How does a small helical protein grip a surface where greasy side chains, the polar backbone of β-strands and charged groups lie side by side? It has to cover the nonpolar parts without stripping polar groups of water and leaving them unpaired. That is the problem posed by this site on a chemotaxis phosphatase CheX-like domain-containing protein from Geobacteraceae.

The target sequence: MAENPRYHMISRFDLHQRLMHSARNVFNVMADIALEECHEGPGEDQEEWVTALIGFEGSYSGLVVLHCPEPLARRTASSLLRVGEDIAVQDVHDAMGEVVNILGGDIKLLLDGSGKQVHLSVPSVFDGETGFHDEFMMVPETVSLAMSNGDDRLMVGVQIRRGE

The starting binder, 80 residues long: KRLSPEERVEAVLKAMGNSEETRELAREVIRLIDAGRLDELDAVAERVAPDEQFLLEVIKKIDKEGGKEAIKRALKKFLE

In silico complex, binder last:
Amino acid sequence: MAENPRYHMISRFDLHQRLMHSARNVFNVMADIALEECHEGPGEDQEEWVTALIGFEGSYSGLVVLHCPEPLARRTASSLLRVGEDIAVQDVHDAMGEVVNILGGDIKLLLDGSGKQVHLSVPSVFDGETGFHDEFMMVPETVSLAMSNGDDRLMVGVQIRRGE
Amino acid sequence: KRLSPEERVEAVLKAMGNSEETRELAREVIRLIDAGRLDELDAVAERVAPDEQFLLEVIKKIDKEGGKEAIKRALKKFLE
């Protein structure tokens, strides 16, 4: 029974570890931003956010959410483009879309070792809606974590079910 | 930029994709709105996937804001 592949399910621990390592790696490699997991969620004093969503469907279905303070999102975009932080909002959104696409891709690889049975959607990115974080977190099966660079805190999360 | 209620539903639907399962949920929510039974969303949420539960939480929040017509517009557009 324990050796039957059909009974092996992706654990919350596996999702948490992959999401944490993916977020740390993508921000470090792509933007030279060091993130560490923290136990405290986003600060109440953070007023501006960028939220990126990407979905996946196939043998597993679900969503990945990145909920990032605007200053951190802007710094990330600046680093990725190798320019100053005086950049258009669309460039900030595009960068967050690329980040969430990479996060989604890493989750896809965990879920589907071949990479052929799980398909990513197109990222959606928008400003300033902290309510999405709350709605996302109200779902009981959500795996989420907070990460910090010492100044700002972001949230990443994943919701997953085995597809049909 | 702050998203309108309609834009909030659209953003989640875009991320979820266009599966038949998602389309069936959209049709059910529309039927509940038309029947004045949107208070049954908690029961629906107990039998759907986590990404669908997320959509329903977004919808519930919009409903508390009086946005039933915005919800229907987004769902009908998604189903086109």

Every structure here is a computed model, and every effect on binding is predicted from those models rather than measured. Substitutions are always in the binder, and each mutant is compared with the parent sequence, the best design up to that point.

## Positions 3, 15 and 54

What happens with Leu3 to Tyr, Ala15 to Val and Phe54 to Trp? Leu3 rests on target Phe126, Ala15 meets target Leu53 and hydrogen-bonds through its backbone to Gly55 and Ser121, and Phe54 sits among target Leu63, Phe132, Glu135 and Phe136.

Predicted binding is much weaker, and no reliable complex emerges. All three side chains grow, so crowding is a plausible cause.

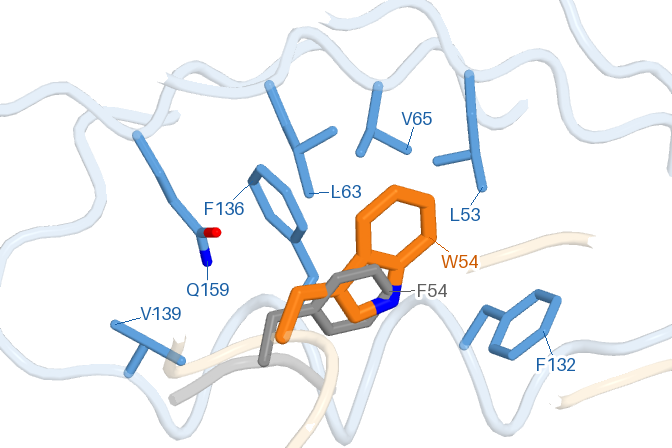
Phe54 to Trp overlaid on the parent pose near target Leu63, Phe132 and Phe136, with the old side chain gray, the new one orange and target residues blue. Dashes in these pictures mark polar contacts in a single prediction; the text follows the consensus of the predictions, so the two can differ.

## Positions 2, 16 and 80

How about Arg2 to Lys, Met16 to Lys and Glu80 to Gln? Arg2 grazes target Glu129, Met16 in helix 1 lies against target Leu63, and Glu80 makes no lasting contact.

Computed binding goes up, and this mutant becomes the parent sequence. Lys2 settles against target Glu129, while Lys16 only brushes Leu63. Binder Ala11 and Lys14 gain hydrogen bonds to target Ser124 and Pro123, respectively, which may outweigh the contacts that Arg8 and Val12 lose with target Phe132. No single substitution can take the credit.

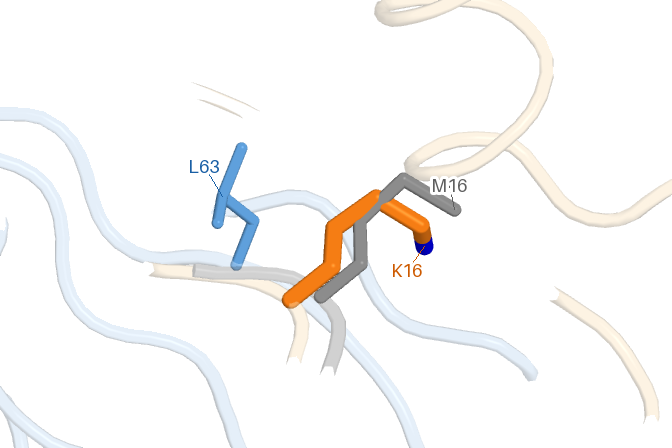
Met16 to Lys beside target Leu63.

## Positions 12, 57 and 61

What do Val12 to Arg, Glu57 to Met and Lys61 to Phe do? Val12 just reaches target Leu53, while in helix 4, Glu57 and Lys61 lean on target Met138 and Glu135, respectively.

They are predicted to destabilize the complex greatly, leaving its arrangement uncertain. Placing a charge near a leucine while removing one beside a glutamate may be costly on both counts.

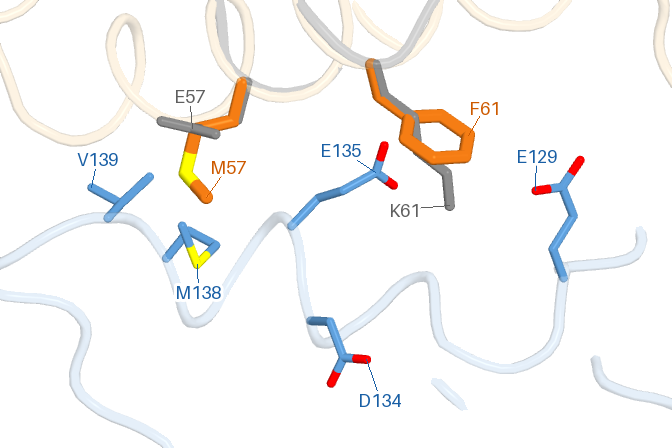
Lys61 to Phe and Glu57 to Met, overlaid on the parent pose near target Glu135 and Met138.

## Positions 1, 8 and 14

Where do Lys1 to Tyr, Arg8 to His and Lys14 to Thr lead? Lys1 touches target Asp127, and Arg8 has no stable partner. Lys14 lies along target Val122 and Ser124 and hydrogen-bonds to the Pro123 backbone.

Computed binding goes down sharply, with no dependable pose. Threonine is probably too short to follow the target chain as lysine does.

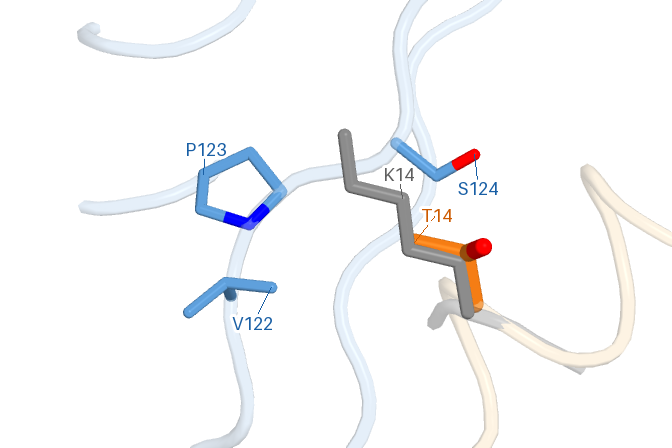
Lys14 to Thr, overlaid on the parent pose beside target Val122, Pro123 and Ser124.

## Positions 3, 11 and 12

What would you expect from Leu3 to Trp, Ala11 to Ile and Val12 to Glu? Leu3 and Ala11 share target Phe126, the Ala11 backbone bonds to target Ser124, and Val12 skims target Leu53.

Predicted binding is far weaker, and the binder cannot be placed reliably. Added bulk, or a charge near nonpolar surface, could push helix 1 away.

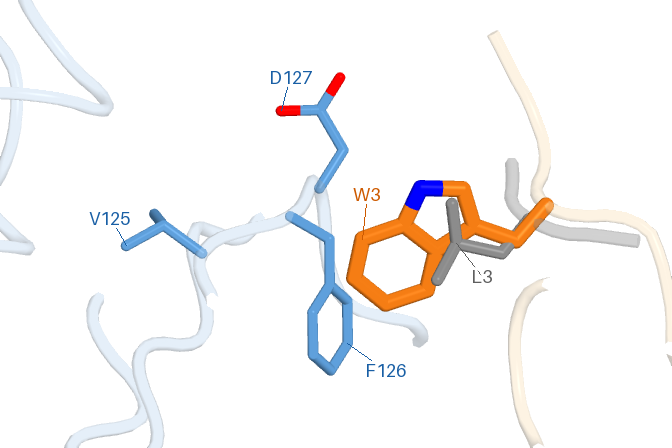
Leu3 to Trp, overlaid on the parent pose near target Val125, Phe126 and Asp127.

## Positions 51, 53 and 57

How does helix 4 respond to Asp51 to Asn, Gln53 to Arg and Glu57 to Tyr? These residues contact target Gly62, Val139 and Met138, in that order.

Computed binding drops steeply. No trustworthy pose shows why, though arginine and tyrosine may be awkwardly large here.

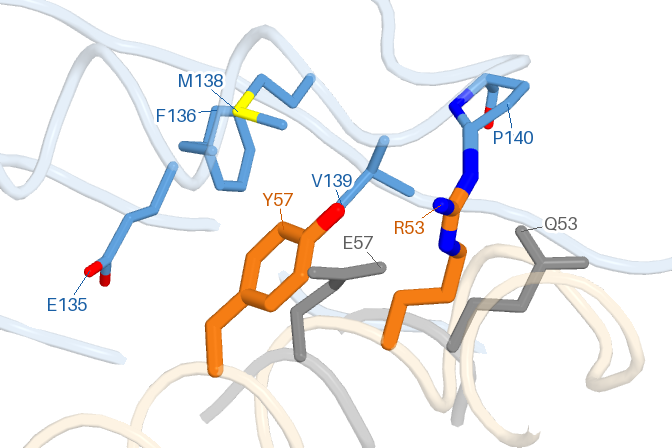
Glu57 to Tyr and Gln53 to Arg near target Met138 and Val139.

## Positions 1, 51 and 57

And if we make Lys1 to Ala, Asp51 to Glu and Glu57 to Ala? Their present target partners are Asp127, Gly62 and Met138, respectively.

Predicted binding is weaker. The Ala1 backbone bonds to target Asp127, Glu51 stays on Gly62, Ala57 meets Glu135 instead of Met138, and binder Val12 regains target Phe132. These contacts do not clearly explain the loss.

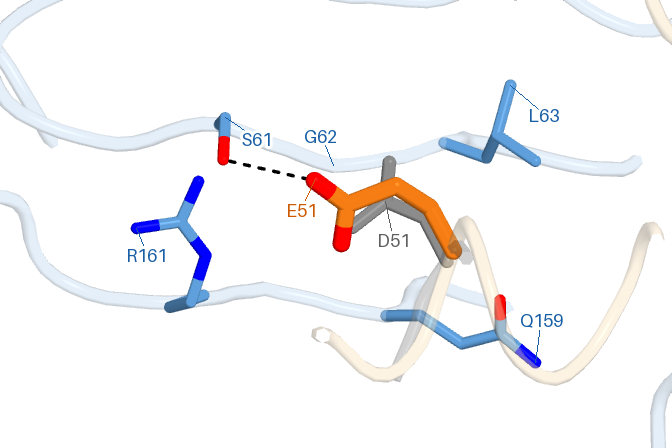
Asp51 to Glu near target Ser61, Gly62 and Leu63.

## Positions 14, 51 and 54

What follows from Lys14 to Met, Asp51 to Tyr and Phe54 to Ile? Lys14 bonds to target Pro123, Asp51 touches target Gly62, and Phe54 nestles against a patch that includes target Phe132 and Phe136.

The mutant is predicted to destabilize the complex severely, and no clear pose results. Methionine cannot donate lysine's hydrogen bond and isoleucine lacks an aromatic face; either loss could matter.

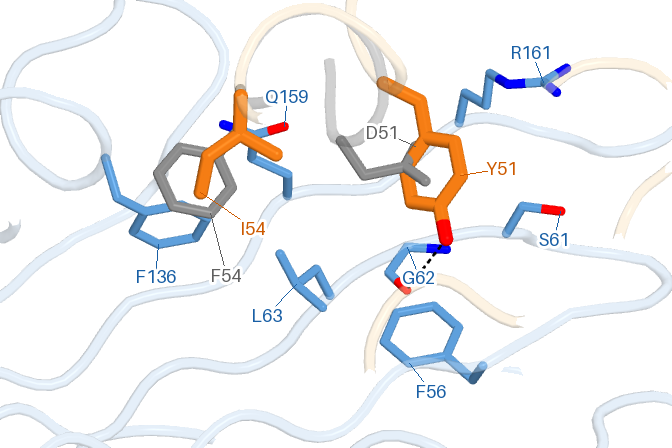
Phe54 to Ile and Asp51 to Tyr near target Gly62, Leu63 and Phe136.

## Positions 49, 51 and 61

Which way do Ala49 to Gly, Asp51 to Glu and Lys61 to Gln take us? Ala49, in the loop before helix 4, rests on target Arg161; the others meet target Gly62 and Glu135.

Computed binding goes far down, without a convincing complex. Glycine may loosen the loop, and glutamine gives up a positive charge beside an acidic residue.

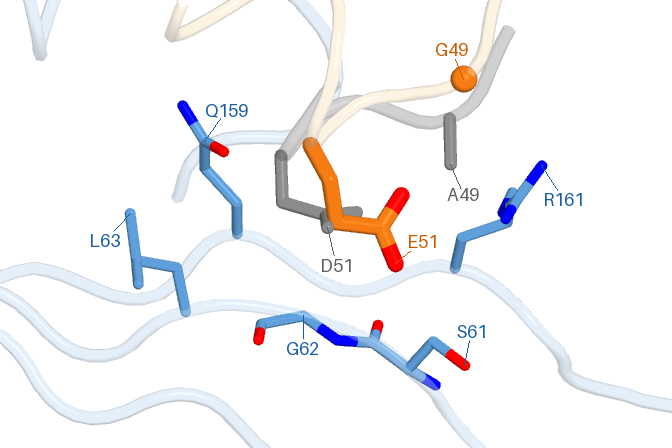
Asp51 to Glu and Ala49 to Gly near target Gly62 and Arg161.

## Positions 16, 51 and 71

What of Lys16 to Met, Asp51 to His and Ile71 to Val? Lys16 hardly reaches target Leu63, Asp51 contacts target Gly62, and Ile71 in helix 5 has no consistent target partner.

Predicted binding is much stronger, making this the new parent sequence. Met16 again lies against target Leu63, and His51 spreads over target Ser61, Gly62 and Leu63. A flexible nonpolar chain and a flat ring probably cover this strand better, although their contributions cannot be separated.

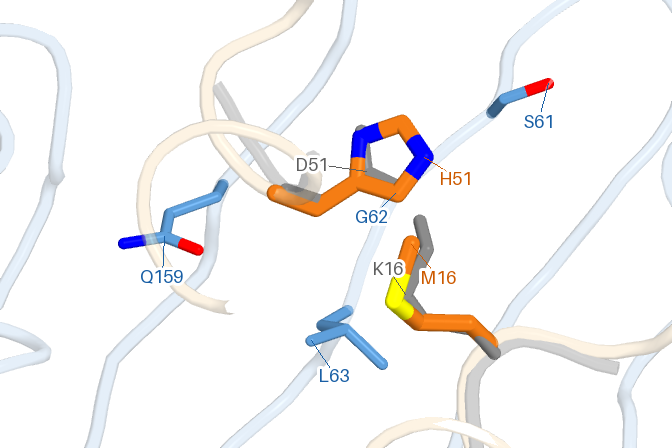
Asp51 to His and Lys16 to Met beside target Ser61, Gly62 and Leu63.

## Positions 15, 19 and 50

How do Ala15 to Leu, Ser19 to Tyr and Pro50 to Leu fare? Ala15 sits against target Leu53 and Ile54, Ser19 grazes target Glu57, and Pro50 starts helix 4 against target Glu141, Gln159 and Ile160.

Computed binding falls a long way, and the pose is unresolved. Leucine may hold position 15 too far out for its backbone hydrogen bonds, and losing proline may unsettle helix 4.

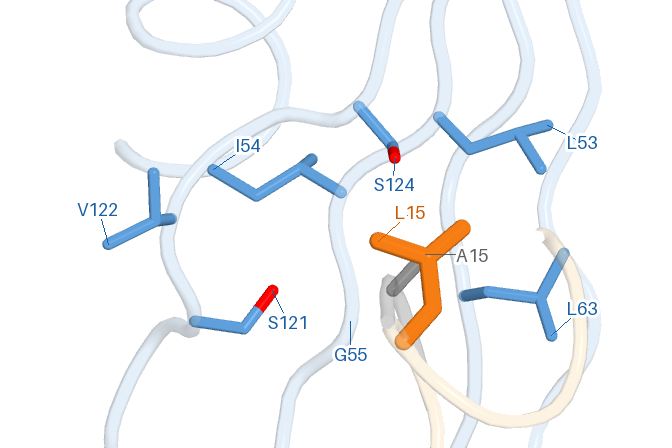
Ala15 to Leu near target Leu53, Ile54, Gly55 and Ser121.

## Positions 14, 49 and 61

What changes with Lys14 to Arg, Ala49 to Leu and Lys61 to Ala? Lys14 spans target Val122 to Ser124, Ala49 touches target Arg161, and Lys61 forms a salt bridge with target Glu135.

This mutant's predicted binding is much weaker. Arg14 bonds to target Ser124 but gives up Val122 and Pro123, and binder Ala15 loses target Ile54. Leu49 and Ala61 keep their neighbours, minus the salt bridge. The lost lysine interactions are likely contributors.

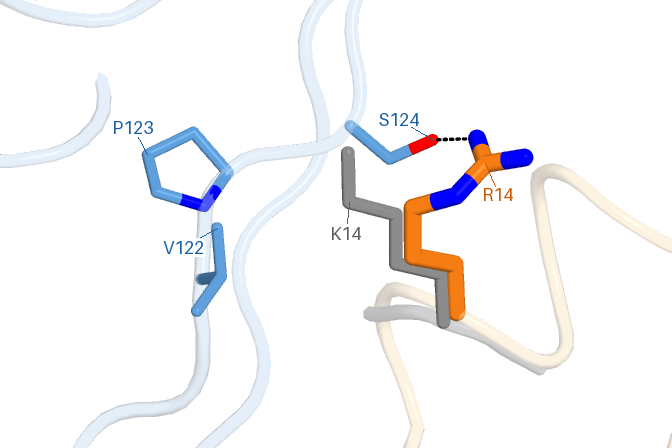
Lys14 to Arg beside target Val122, Pro123 and Ser124.

## Positions 1, 15 and 54

What is your guess for Lys1 to Asn, Ala15 to Met and Phe54 to Thr? Lys1 brushes target Asp127, Ala15 hugs the strand carrying target Gly55, and Phe54 meets target Phe132, Glu135 and Phe136.

Together they are predicted to destabilize the complex greatly, and no credible pose appears. Methionine may overfill one space while threonine underfills another.

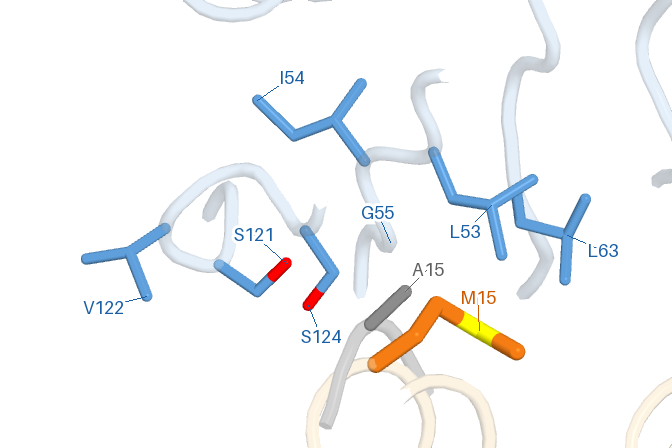
Ala15 to Met near target Leu53, Ile54, Gly55 and Ser121.

## Positions 57, 59 and 62

What comes of Glu57 to Leu, Ile59 to Val and Ile62 to Ser, all in helix 4? Glu57 leans on target Met138, and neither isoleucine has a lasting target contact.

The combination is predicted to stabilize the complex and becomes the parent sequence. Leu57 lightly touches target Glu135, Met138 and Val139, while binder Pro50 and Phe54 lose target Ile160 and Leu63, respectively. The contacts do not explain the gain, though removing a negative charge near Glu135 may help.

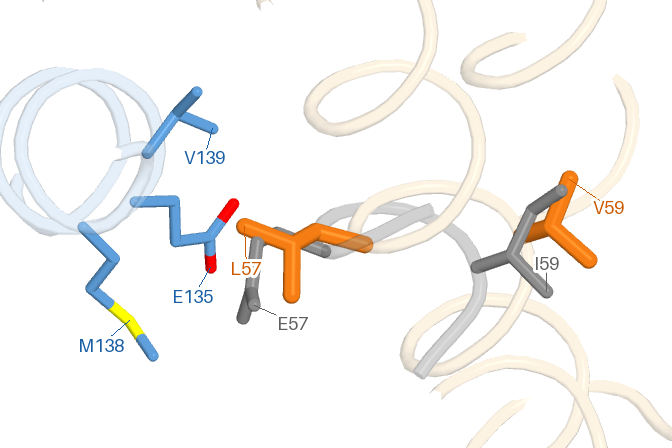
Glu57 to Leu and Ile59 to Val, with target Glu135, Met138 and Val139.

## Positions 11, 54 and 57

How does the interface take Ala11 to Lys, Phe54 to Met and Leu57 to Val? Ala11 engages target Ser124 and Phe126, Phe54 lies on target Phe132, Glu135 and Phe136, and Leu57 skims the surface around target Met138.

Computed binding goes down sharply. Yet Lys11 adds a hydrogen bond to the target Val125 backbone, Met54 keeps the same neighbours, and Val57 rests on target Glu135. Contacts alone miss the cause; perhaps methionine cannot reproduce the fit between aromatic rings.

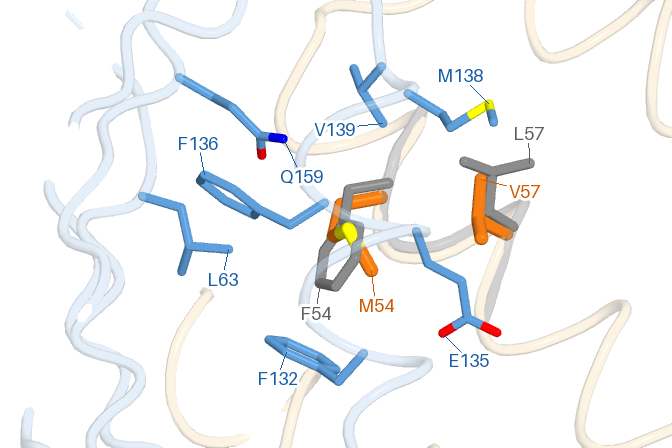
Phe54 to Met and Leu57 to Val near target Phe132, Glu135 and Phe136.

## Positions 1, 8 and 14

What about Lys1 to Gln, Arg8 to Val and Lys14 to Ser? The first two graze target Asp127 and Glu129, while Lys14 runs along target Val122 to Ser124.

Predicted binding is weaker. New hydrogen bonds join the Gln1 backbone to target Asp127 and binder Ser19 to target Glu57, while Val8 and Val12 meet target Phe126 and Leu53. But Ser14 scarcely reaches the target and lacks the Pro123 bond, which may outweigh those gains.

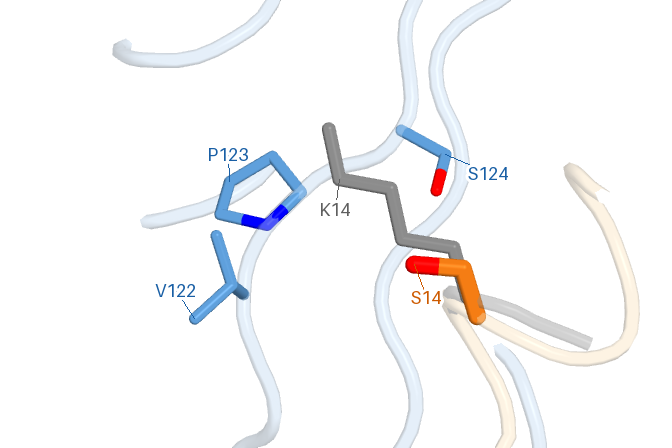
Lys14 to Ser beside target Val122, Pro123 and Ser124.

## Positions 1, 12 and 54

What results from Lys1 to Asn, Val12 to Leu and Phe54 to Arg? Lys1 and Val12 make glancing contact with target Asp127 and Leu53, and Phe54 faces target Phe132 and Phe136.

Computed binding drops greatly, with no reliable pose, so the parent sequence stays. Burying arginine's charge in a largely nonpolar patch is probably expensive.

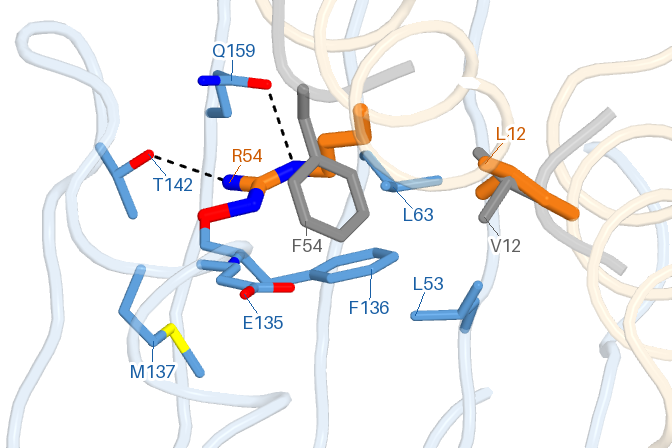
Phe54 to Arg and Val12 to Leu near target Leu53, Leu63 and Phe136.

## What the target asks for

The best design carries Arg2 to Lys, Asp51 to His, Glu57 to Leu, Ile59 to Val, Ile62 to Ser, Ile71 to Val and Glu80 to Gln, with Met16 restored. Its predicted binding is much stronger than that of the starting binder, and its interface is modelled with confidence.

Its sequence: KKLSPEERVEAVLKAMGNSEETRELAREVIRLIDAGRLDELDAVAERVAPHEQFLLLVVKKSDKEGGKEAVKRALKKFLQ

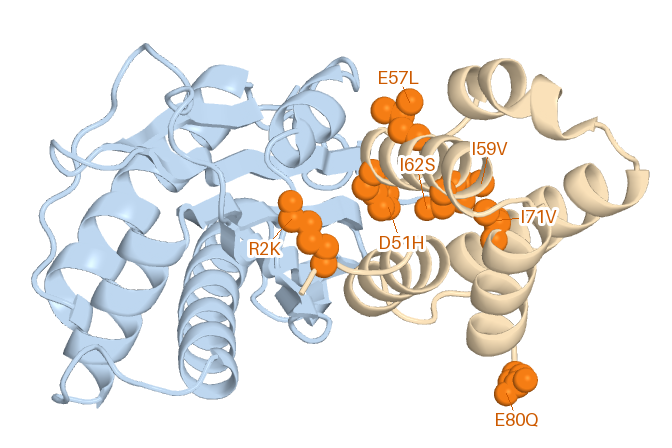
The whole final complex, with the target pale blue, the binder pale orange and side chains that differ from the start as orange spheres.

So what should a binder offer? Because substitutions come in groups, each lesson is an inference. On helix 1, the predictions favor small side chains at 11 and 15, where the backbone hydrogen-bonds to target Ser124, Gly55 and Ser121. They favor Lys14 reaching the target Pro123 backbone, and Met16 with His51 covering the strand around target Leu63.

On helix 4, they favor Phe54 against target Phe132 and Phe136, and a positive Lys61 pairing with target Glu129 and Glu135. Leucine is accommodated at 57, and in the final model binder Glu52 pairs with target Arg161.

The predictions argue against mutants that add bulk at 11, 12 or 15, remove the charge at 61, or replace Lys14 or Phe54, even with chemically similar residues.